# Shaping a minibinder for a CBS domain protein

## The target and its site

The target is a CBS domain protein from the bacterium Nocardioides, and the sequence shown may be one domain of it. CBS domains are small regulatory modules, many of which sense adenosine-containing ligands. Everything below, poses and verdicts alike, is a structure prediction model's opinion of the interface, and nothing here has been measured in a laboratory.

Target sequence: MSPSEVLASELMSWPVVTVDHSCTLQEAIEVLGAEEVGALVVTRHGRPAGVLSERDVVAHLARAADPTHVTAGEAMTDEVVTAPETITLRDAARLLATADVRHLPLTRGDEIVGMLSCRDVVDVLADVRRTGSA

The site has three neighbouring parts. The first is the target's N-terminal stretch, where M1, S2, P3 and V6 offer mostly greasy surface and lead on to L11 and W14. The second is a helix carrying D120, D123, V124, D127, V128, R130 and T131, which mixes acids with small greasy patches. The third is an acidic corner around A34, E35 and E36.

The binder is an 86-residue minibinder that meets this site mainly with three strands and a loop.

Starting binder: SDEDDFSLRPAVVRFEVDGRVYERRLPVWTVGGRAGVKPASRARTEDGDVIPFDSVEADRYDPERNIVTIRFRNDRHDVRVRLRLR

On strand 1, the binder's F6 rests against the target's N-terminus, V124 and V128, while L8 covers V6, E10 and L11. On strand 2, R25 lies against W14, P27 against L11, W29 against D123, V124 and D127, and V31 against D127, V128 and T131. On strand 3, R34 reaches D127 and T131 but sits near the like-charged R130, and K38 pairs with D120. In the loop beyond, S41 and R42 face E36. This binder is the first reference.

## W29→K with R44→S

This mutant changes W29 in the middle of strand 2 and R44 in the loop. It scores far below the reference in the predictions, so the reference stays.

In the reference, W29 packs against the target's D123, V124 and D127 and hydrogen-bonds to D127, whereas R44 only grazes E35. The model cannot place either new side chain with confidence. K could in principle suit the acids, but it lacks the broad aromatic face of W, which probably matters here. The pair moves together, so the blame cannot be divided.

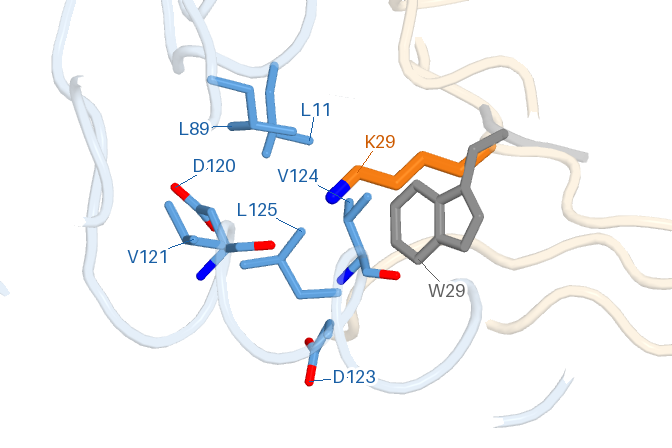
Close-up of W29→K laid onto the earlier design's pose, with the old side chain in gray, the new one in orange, and the target's L11, L89, D120, V121, D123, V124 and L125 in blue. The close-ups each come from a single predicted structure, whose polar contacts are dashed; the discussion ignores those that don't recur across predictions.

## K38→R with S41→G

Here one swap falls on strand 3 and the other in the loop. The modelled interaction gets weaker, and the reference is kept.

K38 starts with a salt bridge to the target's D120, a hydrogen bond to S13 and another to the backbone of L11. S41 rests on E36. Neither replacement settles into a reliable position. R keeps the positive charge but is bulkier than K, so the K38 pocket may be particular about shape as well as charge. G removes the side chain at 41 altogether, and the two effects stay entangled.

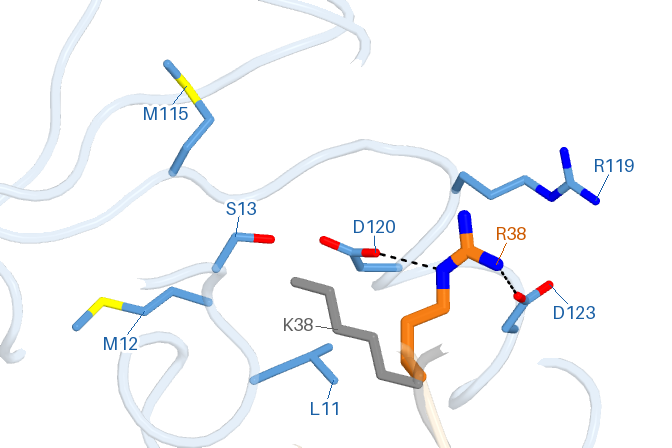
Close-up of K38→R with the target's L11, M12, S13, M115, R119, D120 and D123.

## R25→K with R34→L

Two arginines change, one on strand 2 and one on strand 3. The combination is predicted to be strongly damaging, and the reference does not move.

R25 packs on the target's W14. R34 hydrogen-bonds to T131 and to the backbone of D127, though it also sits close to R130, a like charge. Both new side chains lack a dependable modelled position. L cannot form the side-chain hydrogen bonds that R34 makes, which may contribute, but this mutant does not show which swap costs more.

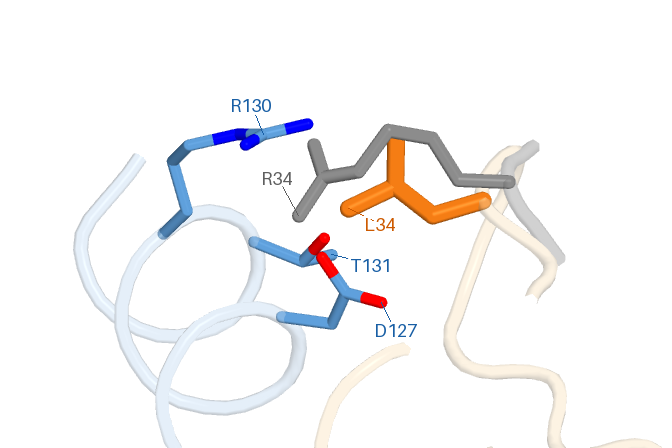
Close-up of R34→L laid onto the earlier design's pose, with the target's D127, R130 and T131.

## S41→K

A single loop residue changes, from small and polar to long and positive. The model calls it tolerated: the mutant scores about level with the reference, which therefore stays.

S41 packs on the target's E36. K41 instead makes a hydrogen bond to E36 through its own backbone, and no salt bridge appears. Away from the swap, the binder's F6 loses its packing on M1 and S2. The local gain and the distant loss may roughly cancel.

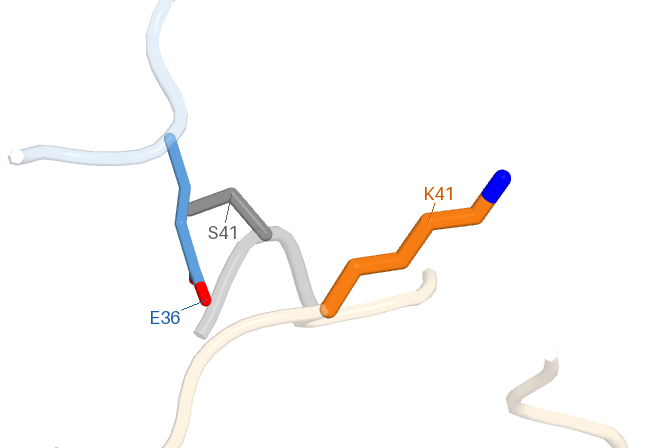
Close-up of S41→K, with the old binder laid onto the new pose and the target's E36 shown.

## P27→A

This swap trims a strand 2 residue from a rigid ring to a single methyl group. It is expected to help, and by a large margin, so the mutant becomes the new reference.

Position 27 itself packs on the target's L11 both before and after. The differences lie around it: R25 now hydrogen-bonds to the backbone of W14, A40 forms a backbone-to-backbone hydrogen bond with W14, and P10 packs on E10. R34 gives up its hydrogen bond to the backbone of D127. P restricts the backbone and fits poorly inside most strands, so A may let this strand settle better against the target.

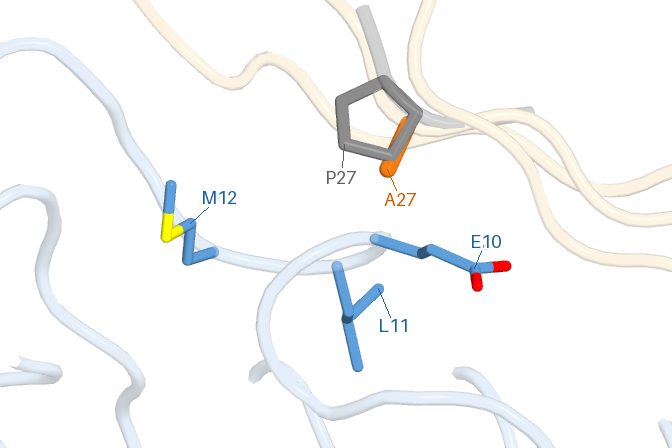
Close-up of P27→A with the target's E10, L11 and M12.

## W29→A

Now W29 changes alone, from a large aromatic side chain to a very small one. The mutant scores far below the reference, which is retained.

In the current reference, W29 packs on the target's L11, D123, V124 and D127 and hydrogen-bonds to D127. A29 has no reliably modelled contacts. The simplest inference is lost size: A cannot cover the surface that W covers, nor can its side chain hydrogen-bond.

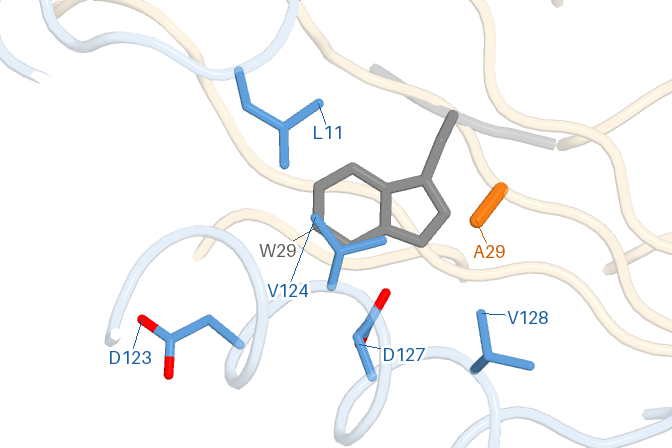
Close-up of W29→A with the target's L11, D123, V124, D127 and V128.

## D5→E with R25→H

One swap lengthens an acid near the start of the binder, and the other replaces the strand 2 arginine with a smaller ring. Together they are expected to hurt, and the reference stands.

Position 5 hardly meets the target's M1 in either version. R25 packs on W14 and P15 and hydrogen-bonds to the backbone of W14, while H25 keeps only the packing on W14. Contacts also vanish elsewhere: D4 with M1, P10 with E10, and R42's packing on E36. H is shorter than R, which may explain its reduced reach, although D5→E is not separately tested.

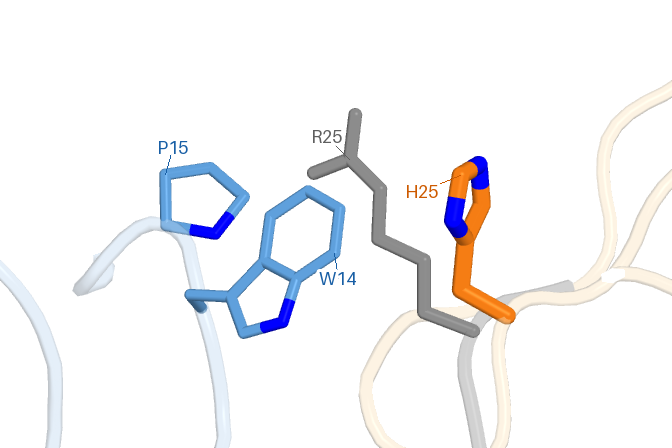
Close-up of R25→H with the target's W14 and P15.

## D4→Y with P10→R

This mutant puts an aromatic residue near the N-terminus and a long, positive one on strand 1. The pair is predicted to be advantageous, and the mutant becomes the new reference.

D4 gives up its backbone hydrogen bond with the target's M1, and Y4 holds no steady contact in its place. P10 touches only E10, whereas R10 packs on S9, E10, M12 and W14 and adds a hydrogen bond from its own backbone to E10. Two contacts elsewhere disappear, R25's hydrogen bond to the backbone of W14 and W29's packing on D123. The longer side chain at position 10 plausibly helps by covering more surface, but the swaps arrive together and neither can claim the gain from this result alone.

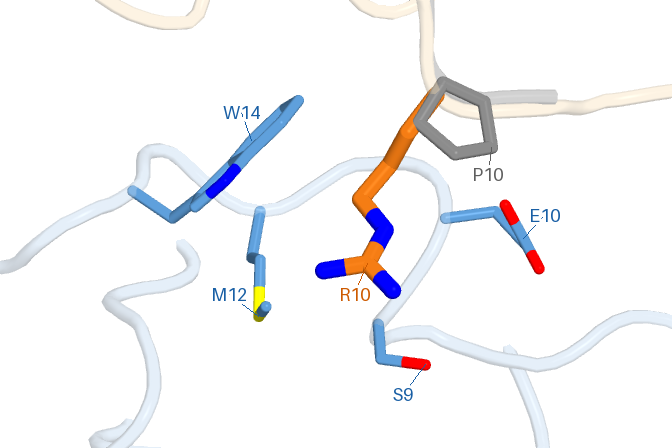
Close-up of P10→R with the target's S9, E10, M12 and W14.

## A27→P

Strand 2 gets its original proline back, now beside Y4 and R10. The modelled interaction gets much weaker, and the reference keeps A27.

P27 still packs on the target's L11, so the direct contact does not explain the drop. Nearby, A40 loses its backbone hydrogen bond with W14, and R10 trades packing on S9 and W14 for hydrogen bonds to the backbones of S9 and M12. Y4 also gains a backbone hydrogen bond with M1. The rigidity of P remains a reasonable explanation, since the new hydrogen bonds do not rescue the mutant.

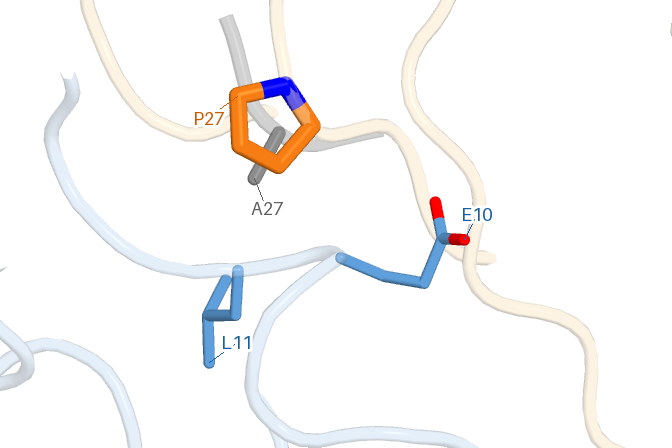
Close-up of A27→P with the target's E10 and L11.

## L26→I with A27→L

Two neighbours on strand 2 change, one to an isomer of similar size and one to a much larger greasy residue. The prediction is strongly unfavourable, and the reference is unchanged.

L26 makes only slight contact with the target's W14, while A27 packs on L11. Neither replacement is placed reliably. L at position 27 may be too bulky for a spot where A fits, but the accompanying swap keeps that from being certain.

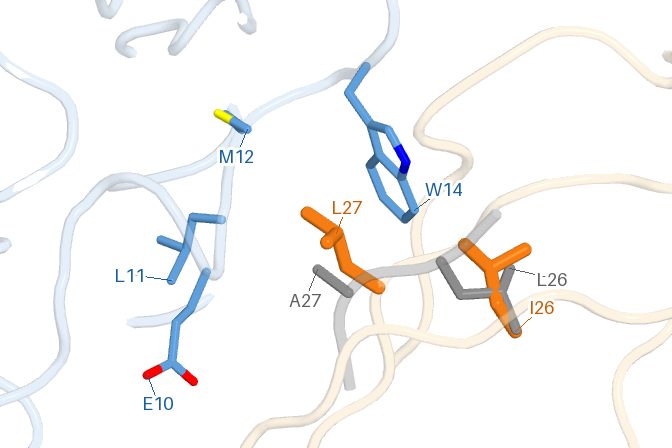
Close-up of L26→I and A27→L with the target's E10, L11, M12 and W14.

## A40→M

In the loop after strand 3, a small residue gives way to a long, flexible one. This is predicted to be badly damaging, so the reference carries on.

A40 packs on the target's W14 and shares a backbone-to-backbone hydrogen bond with it. M40 shifts to M12 and S13 and loses both contacts with W14. K38 gains a salt bridge with D123 but drops its hydrogen bond to the backbone of L11, and F6 and R10 each lose some packing. The larger side chain probably prevents the loop from sitting as close to W14.

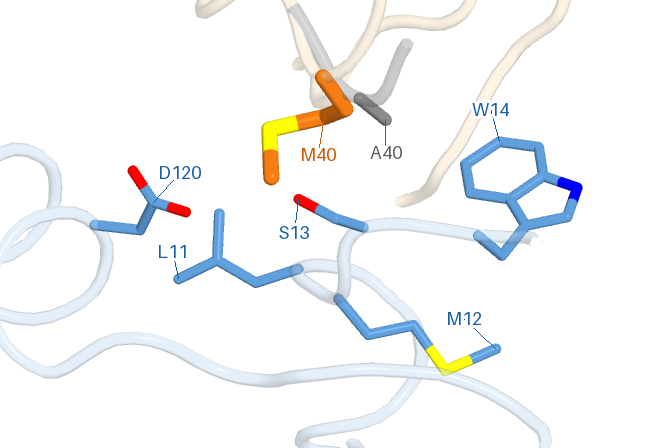
Close-up of A40→M with the target's L11, M12, S13, W14 and D120.

## L8→Y

A mid-sized greasy residue on strand 1 becomes a large aromatic one with a polar tip. The mutant scores far below the reference, which remains in place.

L8 packs on the target's E10 and L11, and Y8 finds no position the model trusts. Y is both larger and more polar than L, so a poor fit in a space that accepts L is a fair inference.

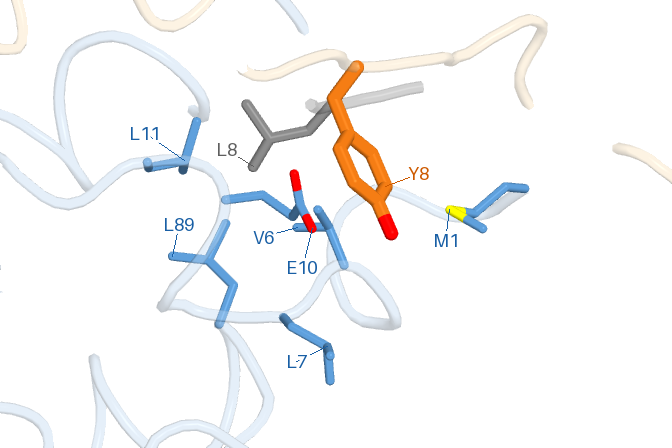
Close-up of L8→Y with the target's M1, V6, L7, E10, L11 and L89.

## R10→L

Position 10 on strand 1 changes alone, trading a long charged side chain for a shorter greasy one. It is expected to hurt badly, and the reference keeps R10.

L10 retains the backbone hydrogen bond to the target's E10 and the packing on E10 and W14, but contacts with S9 and M12 go. A40 also loses its packing on W14. What L lacks is the length and positive charge of R, and the charge may suit the neighbourhood of acidic E10, although no salt bridge is modelled there.

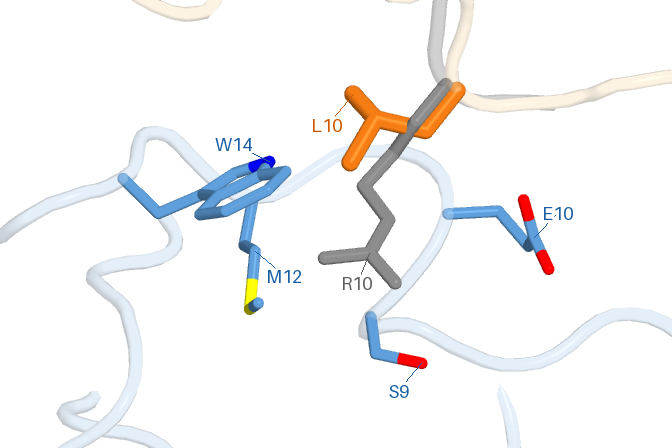
Close-up of R10→L with the target's S9, E10, M12 and W14.

## L8→V with A40→V

Both positions receive V, which is smaller than L but larger than A. The result falls far short of the reference, which is kept.

L8's packing on the target's E10 and L11, and A40's packing and backbone hydrogen bond with W14, all give way to uncertain placements. V8 may be too short to fill its space and V40 too bulky for its own, but the joint result cannot separate them.

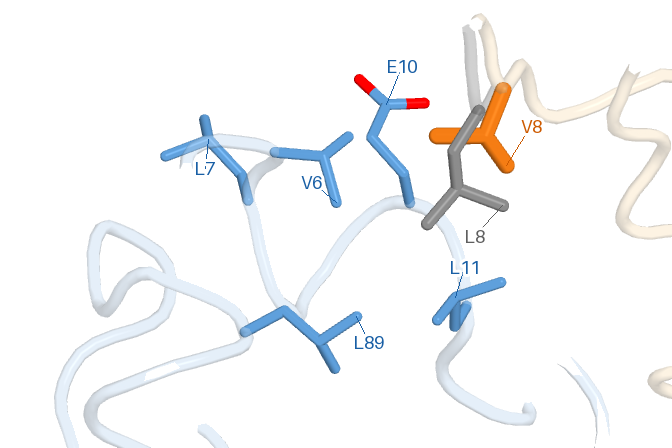
Close-up of L8→V with the target's V6, L7, E10, L11 and L89.

## L8→N with R25→F

A polar residue replaces a greasy one on strand 1, and an aromatic one replaces a charged one on strand 2. The pair is predicted to be highly damaging, leaving the reference as it is.

L8 packs on the target's E10 and L11, and R25 on W14 and P15. Neither new side chain has a trustworthy pose. N is a poor match for greasy L11, which likely counts against it, while the share owed to F25 is unknown.

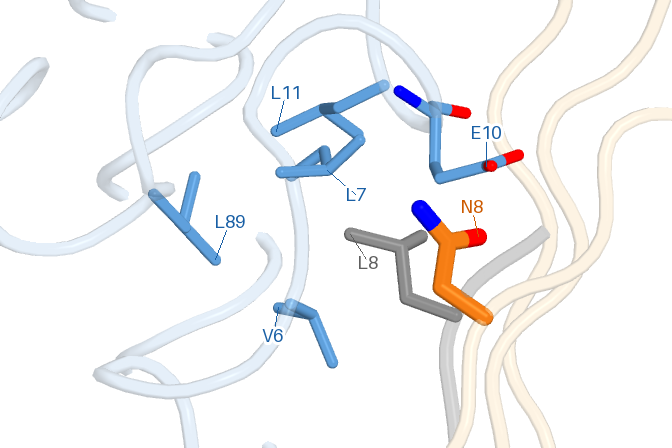
Close-up of L8→N laid onto the earlier design's pose, with the target's V6, L7, E10, L11 and L89.

## R10→T

Position 10 now takes a short, polar, uncharged side chain. The mutant scores below the reference, so R10 stays.

T10 keeps the backbone hydrogen bond to the target's E10 and some packing there, but loses S9, M12 and W14. A40's packing on W14 disappears too, while W29 regains D123 and R34 packs on R130. T is short and neutral, so lost reach and lost charge are again plausible causes.

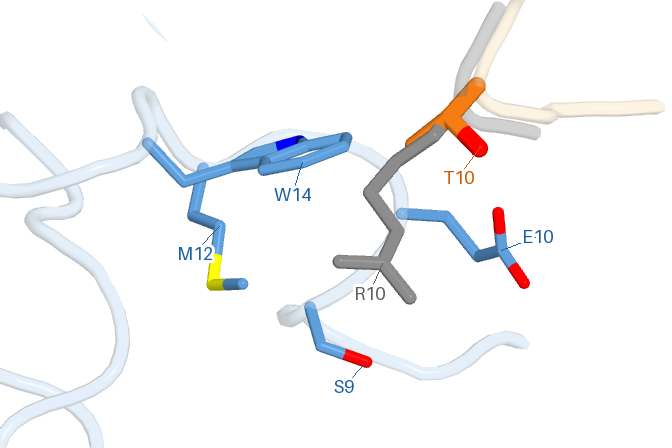
Close-up of R10→T with the target's S9, E10, M12 and W14.

## R42→Y

The loop arginine facing the acidic corner becomes aromatic and neutral. The swap is predicted to be severely damaging, and the reference is retained.

Y42 is well placed on paper: it hydrogen-bonds to the backbones of the target's A34 and E35 and packs on A34, E35 and E36. What it cannot keep is R42's salt bridge with E36. R10 also loses packing on S9, and W29 on D127. The missing positive charge beside two acids is the likeliest reason, since local contact is otherwise plentiful.

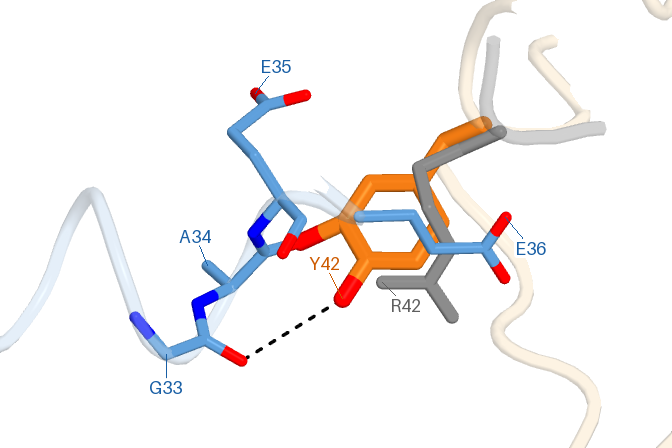
Close-up of R42→Y with the target's G33, A34, E35 and E36.

## The final design

The overall best is the reference that carries D4→Y, P10→R and P27→A. It is predicted to be far better than the starting binder, with a confidently modelled interface.

Final binder: SDEYDFSLRRAVVRFEVDGRVYERRLAVWTVGGRAGVKPASRARTEDGDVIPFDSVEADRYDPERNIVTIRFRNDRHDVRVRLRLR

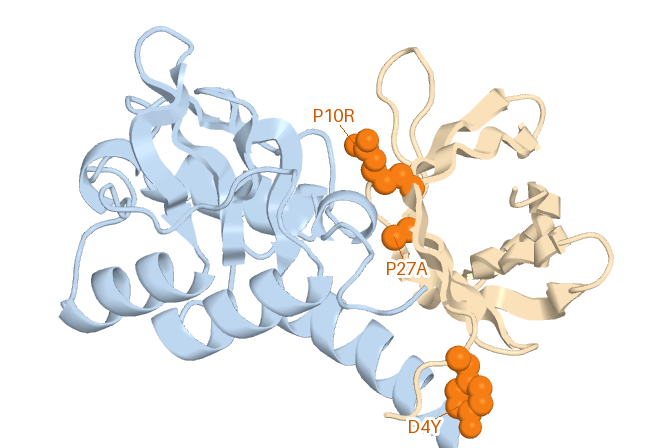
The whole final complex, with the target in pale blue, the binder in pale orange, and the side chains that differ from the start as orange spheres.

## What this target wants from a binder

The predictions favor a greasy and aromatic core with positive charge around it. At the core, W29 covers the target's V124 and D127, and losing its size is costly even when it changes alone. L8, against E10 and L11, seems to need a mid-sized greasy side chain: Y fails alone, while V and N fail in company. F6 and V31 also pack on the helix around V128, but no swap tests them.

Small residues matter where the chains run close. Position 27 favors A over P in both directions of the swap, and L there looks poor, though only alongside L26→I. Position 40 favors A beside W14. M is damaging alone, and V points the same way with less certainty.

The positive charges sit near the target's acids. R10 outperforms both L and T, which supports a long, charged side chain at that position, and Y4's own contribution stays unresolved. R42 benefits from its salt bridge with E36, which packing by Y does not replace. K38 pairs with D120, and even R looks unfavourable there, although S41→G accompanies it. R25 and R34 are probably best left alone, but every swap at either comes with another. Position 41 is more forgiving, at least of K.

The predictions therefore advise against shrinking W29, enlarging A40, restoring proline at 27, or giving up the positive charge at 10 and 42. They also carry a broader lesson: a new side chain can touch plenty of the target and still be predicted to bind less well, so the kind of contact matters as much as the amount.